Changing a nanobody against YbaA

The target is the uncharacterized protein YbaA from Escherichia coli O157:H7.

Target sequence: MKYVDGFVVAVPADKKDAYREMAAKAAPLFKEFGALRIVECWASDVPDGKVTDFRMAVKAEENEEVVFSWIEYPSKEVRDAANQKMMSDPRMKEFGESMPFDGKRMIYGGFESIIDE

Starting nanobody, numbered sequentially along the chain: EVQLVESGGGVVQPGGSLRLSCAASGFTFSRYNMYWYRQAAGIERELIAAILPDGTTLYVDSVKGRFTISRDNSENTMYLQMNSLRAEDTGLYYCARADNNSILAVLLGNVDASWGQGTLVTVSS

Predicted complex (target, then binder):
Amino acid sequence: MKYVDGFVVAVPADKKDAYREMAAKAAPLFKEFGALRIVECWASDVPDGKVTDFRMAVKAEENEEVVFSWIEYPSKEVRDAANQKMMSDPRMKEFGESMPFDGKRMIYGGFESIIDE
Amino acid sequence: EVQLVESGGGVVQPGGSLRLSCAASGFTFSRYNMYWYRQAAGIERELIAAILPDGTTLYVDSVKGRFTISRDNSENTMYLQMNSLRAEDTGLYYCARADNNSILAVLLGNVDASWGQGTLVTVSS
Repeated sequence: MKYVDGFVVAVPADKKDAYREMAAKAAPLFKEFGALRIVECWASDVPDGKVTDFRMAVKAEENEEVVFSWIEYPSKEVRDAANQKMMSDPRMKEFGESMPFDGKRMIYGGFESIIDE
Repeated sequence: EVQLVESGGGVVQPGGSLRLSCAASGFTFSRYNMYWYRQAAGIERELIAAILPDGTTLYVDSVKGRFTISRDNSENTMYLQMNSLRAEDTGLYYCARADNNSILAVLLGNVDASWGQGTLVTVSS
């Protein structure tokens, strides 16, 4: 069963192209470390909710849009090994220095697939 | 209200060993990733090891195989066992809890953290 890292990020709307460029440069690194697939999604139809919604989850500001993304790995073991490789890779710090979003508000977690159709 | 107190630093010869401790309070220790950083003179702090709530451990290449991070959730304490110490291991060692409990956010370096005061490790002949 695949293992998935999921992300929700608030990105300034005027930095969409900068985000896309960063994501395009980062995707090969994740594949190098064992990821099967990386998908980055920019908000299209993300409604406000009363109790919760995607924007509330990341404290998105009026000038920001939500990105919903995930990384697929063949297993948790491969995903953990990828994190281990990233610990010593200087390209990670380079991406962090040029990130067009506030990493403090990023939501991130690891998930086991329970249905993969 | 988050408090982190490092201890166990000292002077040791190359090839020697030390065990560092980090006593934590003011948060639910068992639910947080915990980190060790070190800072050599004139250099920014660098992440060297991490331990996740499920016991998963991560190390930078320069310490992997020589250092072991561990935690005792019942004592709210994290440890760093340092073996085969080298001169380049000299520095101030900090335990940390990041404000974003995401390992990826920490690896990207774009988070604030709570720090201890540090404990000095000197490796010299």

All structures and effects here come from comparing computed models, and none has been measured.

Step 1. Problem: In the binder's CDR3 loop, L104 rests against target F7, M106 and Y108. What does L104I do? Solution: Predicted affinity rises, and this design becomes the baseline. I104 keeps those partners and adds target M86, while binder L107 reaches target M86 and M92, and binder L108 reaches target F95. Isoleucine branches closer to the backbone, which may fit this hydrophobic patch better.

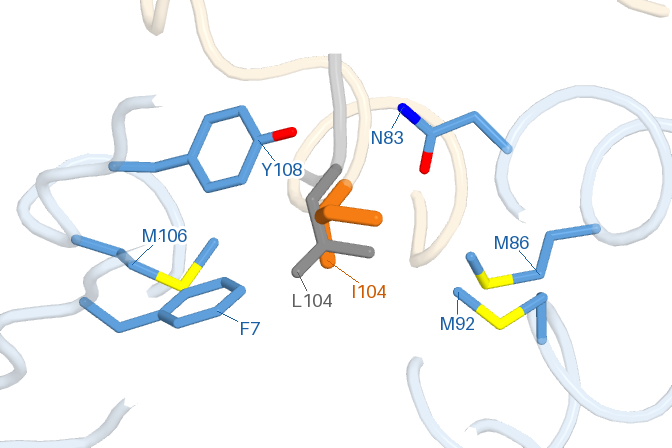
L104I among target F7, M86, M106 and Y108, with the old side chain gray, the new one orange and target residues blue. These views use one predicted model apiece and draw its polar contacts as dashes; the discussion ignores those that don't recur across predictions.

Step 2. Problem: In CDR3, N100 hydrogen-bonds to the target backbone at G103, K104 and M106, binder I103 touches target Y108, and binder N110 bonds to target F101 and K104. How do N100R, I103L and N110L fare together? Solution: Predicted affinity is lower, so the baseline stays. R100 loses the M106 bond, L103 shifts to target N83, and L110 trades hydrogen bonds for packing. Weaker backbone anchoring may be responsible, though no change is isolated.

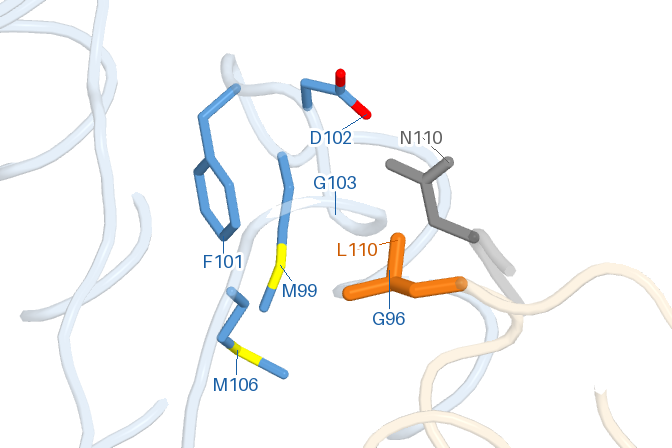
N110L beside target G96, M99, F101 and G103.

Step 3. Problem: In CDR3, A98 has no lasting target contact and S102 lies against target Y108. What follows from A98D and S102N? Solution: The pair gives higher predicted affinity and joins the baseline. N102 keeps Y108 and hydrogen-bonds to the target's M106 backbone, while binder N100 loses its bonds to target G103 and M106. Asparagine's longer reach may help, but D98 could also contribute despite making no steady contact.

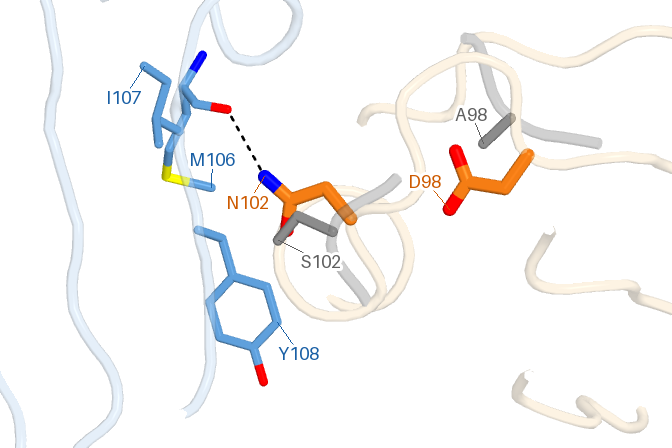
S102N and A98D, shown with target M106, I107 and Y108.

Step 4. Problem: F29 in CDR1, P53 in CDR2 and V111 in CDR3 all lack steady target contacts. What is the effect of F29L, P53T and V111A? Solution: Predicted affinity rises slightly, and all three carry forward. Only A111 reaches the target, grazing its K104. Elsewhere, binder E44 gains a salt bridge to target K93, and binder I104 and N110 pick up target M86 and M99, respectively. The benefit may be indirect.

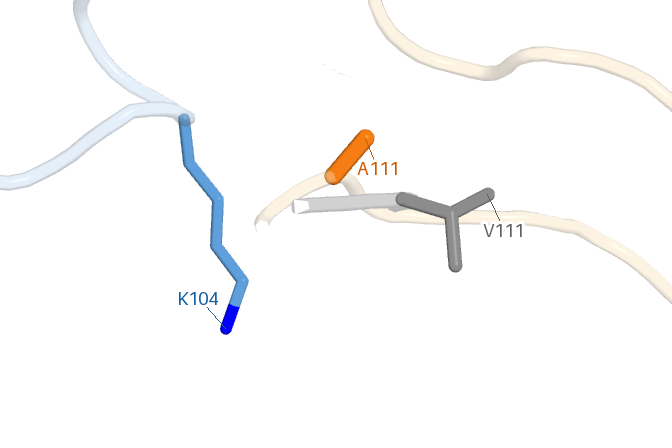
V111A near target K104.

Step 5. Problem: Binder D98 has no steady partner on the target, and binder A111 only brushes target K104. What happens with D98A and A111G? Solution: Predicted affinity falls sharply, and both are dropped. Neither new residue holds a target contact, while binder I104 and L107 lose target M86. Direct contacts hardly explain so large a fall; removing the aspartate or adding a flexible glycine may unsettle CDR3.

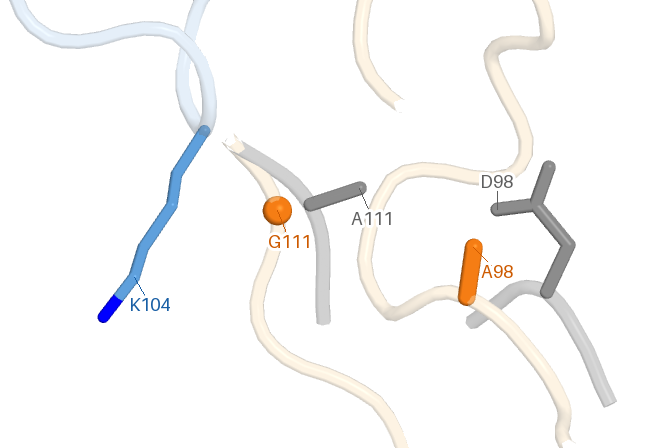
A111G and D98A, shown with target K104.

Step 6. Problem: Y59 in CDR2 hydrogen-bonds through its backbone to target Q84. What does Y59N do? Solution: Predicted affinity is about the same, and the baseline keeps tyrosine. N59 makes the same bond, probably because a backbone interaction depends little on the side chain.

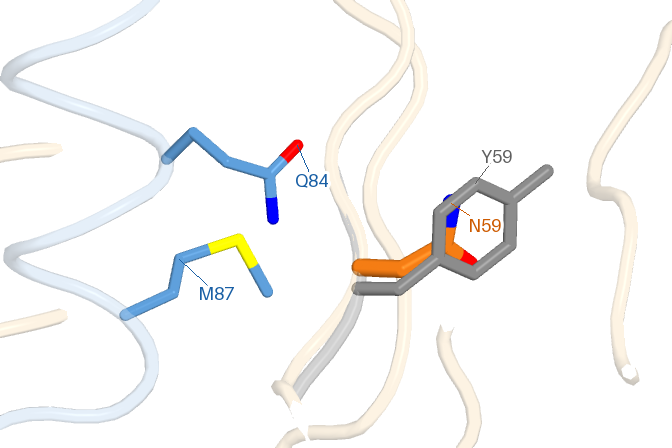
Y59N beside target Q84 and M87.

Step 7. Problem: T56 in CDR2 has only light contact with target K76 and D80. How does T56R fare? Solution: Predicted affinity hardly moves, so T56 stays. The arginine forms a salt bridge with D80 and a hydrogen bond to target N83, but sits near the target's positive K76 and R79. Repulsion may cancel the attraction.

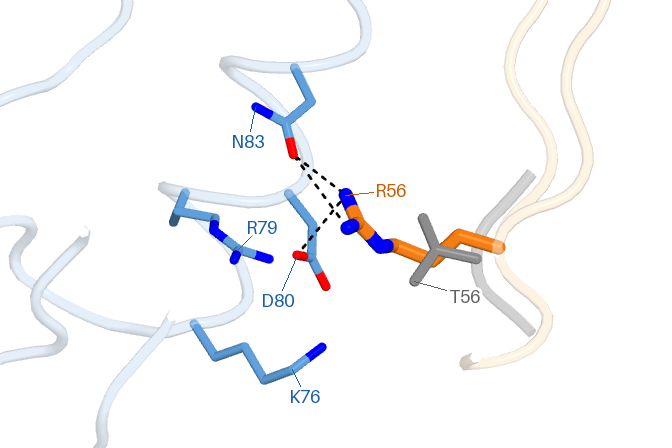
T56R among target K76, R79, D80 and N83.

Step 8. Problem: Binder L29 has no lasting target contact, and binder A111 skims target K104. What if L29F and A111V restore the starting residues? Solution: Predicted affinity is essentially level, and the baseline stands. F29 finds no steady partner, and V111 also just skims K104. These peripheral positions seem to accept either pair.

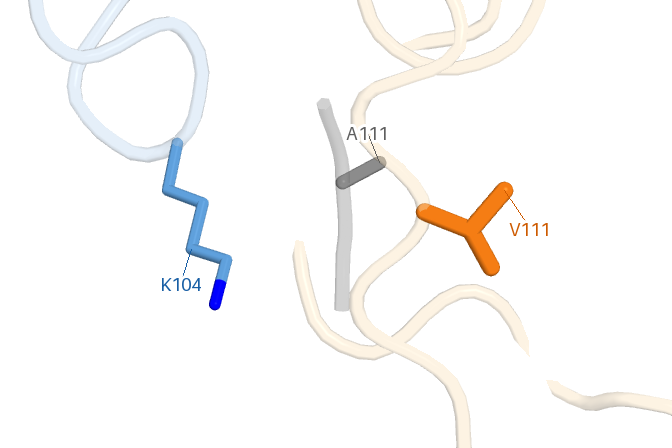
A111V near target K104.

Step 9. Problem: Binder Y59 bonds to target Q84, binder I103 touches target Y108, and L108 in CDR3 nestles among target M92, F95, G96 and M99. What comes of Y59L, I103L and L108F? Solution: The set lowers predicted affinity and is left out. L59 and F108 keep the old partners, L103 moves to target N83, and framework E44 loses its salt bridge. Phenylalanine may be too bulky here, but the contacts identify no single cause.

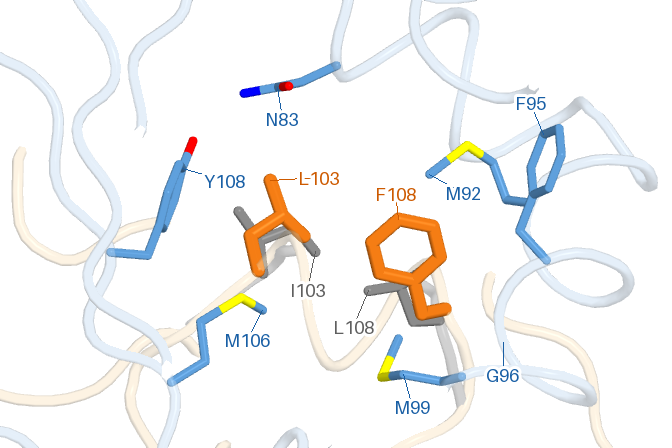
L108F and I103L with target N83, M92, F95, M99 and Y108.

Step 10. Problem: In CDR3, I104 contacts target F7, M86, M106 and Y108, while binder A113 has no steady partner. What do I104L and A113I do? Solution: Predicted affinity is probably lower, and neither is kept. L104 loses M86, and I113 gains no lasting contact. This agrees with the preference for isoleucine in step 1, although A113I may play a part.

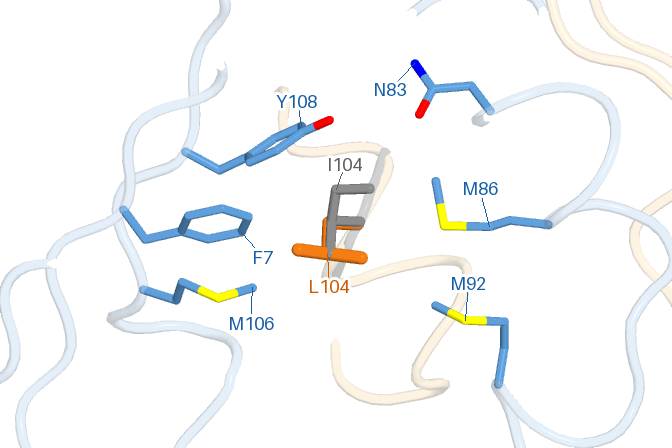
I104L among target F7, M86, M106 and Y108.

Step 11. Problem: Binder N102 bonds to the target's M106 backbone, and L107 in CDR3 leans on target M86 and M87. How do N102V and L107W fare? Solution: Predicted affinity falls, leaving the baseline in place. W107 adds contact with target M92 and a hydrogen bond to target N83, but valine's side chain cannot bond to M106. That loss, along with lost framework contacts to target S88 and K93, may outweigh the gains.

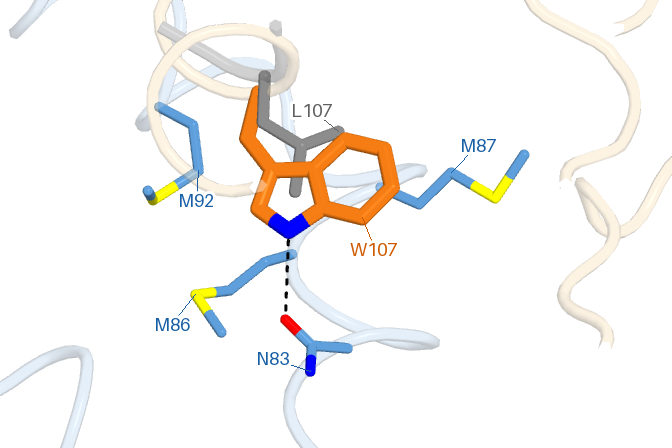
L107W beside target N83, M86, M87 and M92.

Step 12. Problem: Binder I103 touches target Y108, and binder N110 now lies against target M99 and G103. What do I103L and N110L do on this baseline? Solution: There is little difference in predicted affinity, and neither is adopted. L103 turns to target N83, while L110 adds target G96 and F101. This suggests N100R as the liability in step 2, though the baselines differ and N110 has hydrogen bonds to lose in that earlier one.

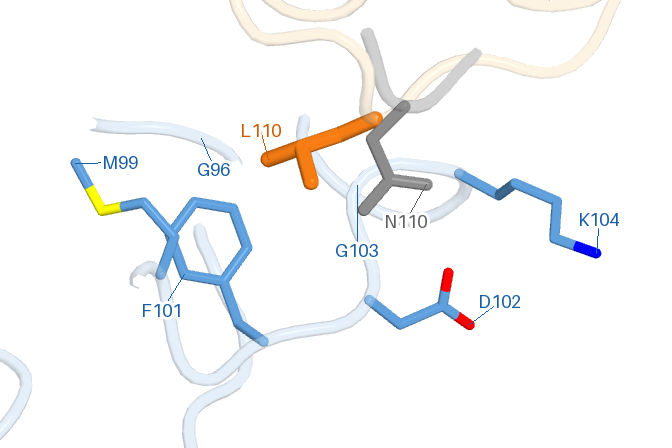
N110L among target G96, M99, F101 and G103.

Step 13. Problem: D54 in CDR2 and D112 in CDR3 form salt bridges with target K76 and K104, respectively, and binder N102 bonds to target M106. What results from D54E, N102A and D112W? Solution: Predicted affinity is far lower, and the set is discarded. E54 only grazes K76, A102 retains just target Y108, and W112 lies against target G103 and K104 with no charge to pair. Losing these polar links together is the likely cost.

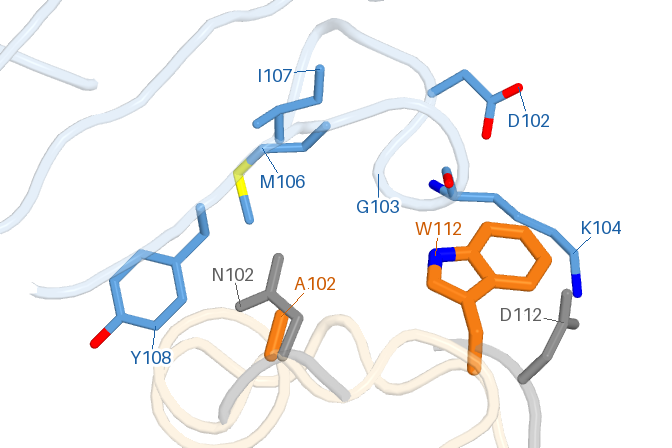
N102A and D112W with target G103, K104, M106 and Y108.

Step 14. Problem: Binder N102 both bonds to the target's M106 backbone and touches target Y108. What does N102V do alone? Solution: Predicted affinity falls steeply, so asparagine stays. Valine keeps Y108 but loses the hydrogen bond, and binder I104 loses M106 too. With this change isolated, the amide appears to be an anchor that a nonpolar contact cannot replace.

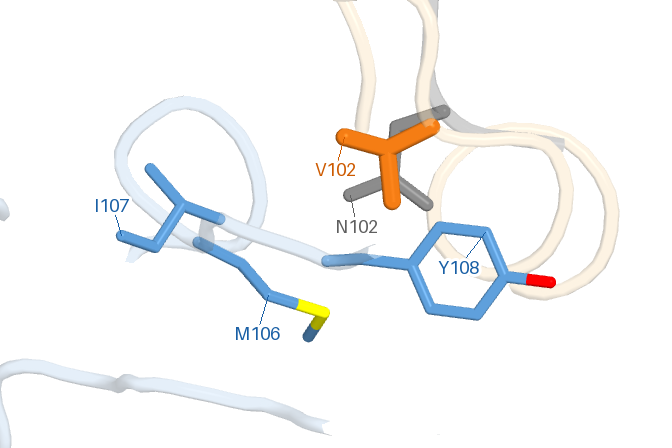
N102V beside target M106, I107 and Y108.

Step 15. Problem: Binder N102 bonds to target M106, binder L107 touches target M86 and M87, and binder N110 meets target M99 and G103. What happens with N102V, L107N and N110V? Solution: The result is much lower predicted affinity, and none is kept. V102 lacks the M106 bond, N107 keeps its partners and bonds through its backbone to target K93, and V110 exchanges G103 for target G96. Given step 14, N102V could account for the fall by itself.

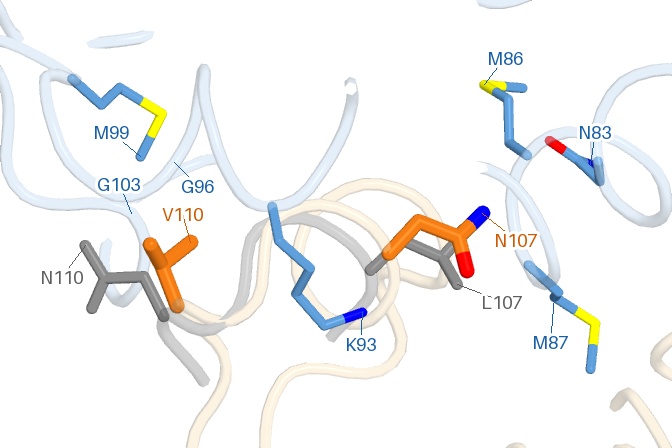
L107N and N110V with target M86, M87, K93, G96 and M99.

The best design is the baseline from step 4, carrying F29L, P53T, A98D, S102N, L104I and V111A. Its predicted affinity is far higher than that of the start, and its interface is modelled with confidence.

Final sequence: EVQLVESGGGVVQPGGSLRLSCAASGFTLSRYNMYWYRQAAGIERELIAAILTDGTTLYVDSVKGRFTISRDNSENTMYLQMNSLRAEDTGLYYCARDDNNNIIAVLLGNADASWGQGTLVTVSS

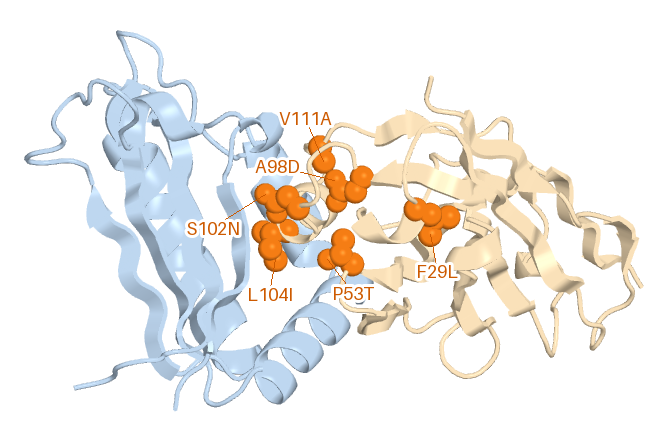
The final complex, with the target pale blue, the binder pale orange and side chains that differ from the start as orange spheres.

Against this target, the predictions favor a CDR3 that lays aliphatic side chains on a methionine-rich surface: I104 against target F7, M86, M106 and Y108; binder L107 against target M86 and M87; and binder L108 against target M92, F95 and M99. Alongside, they favor asparagine at binder position 102, and probably 100, to hydrogen-bond to the target backbone. The modelled interface also pairs the binder's acidic E44, D54 and D112 with target K93, K76 and K104. The binder's nonpolar L47, L58 and V60 cover target M87, and its D61 bonds to target S88.

Binder positions 56 and 59 appear more tolerant. The predictions argue most clearly against valine at binder position 102. Less directly, because the changes come in groups, they argue against giving up the salt bridges or combining alanine at 98 with glycine at 111.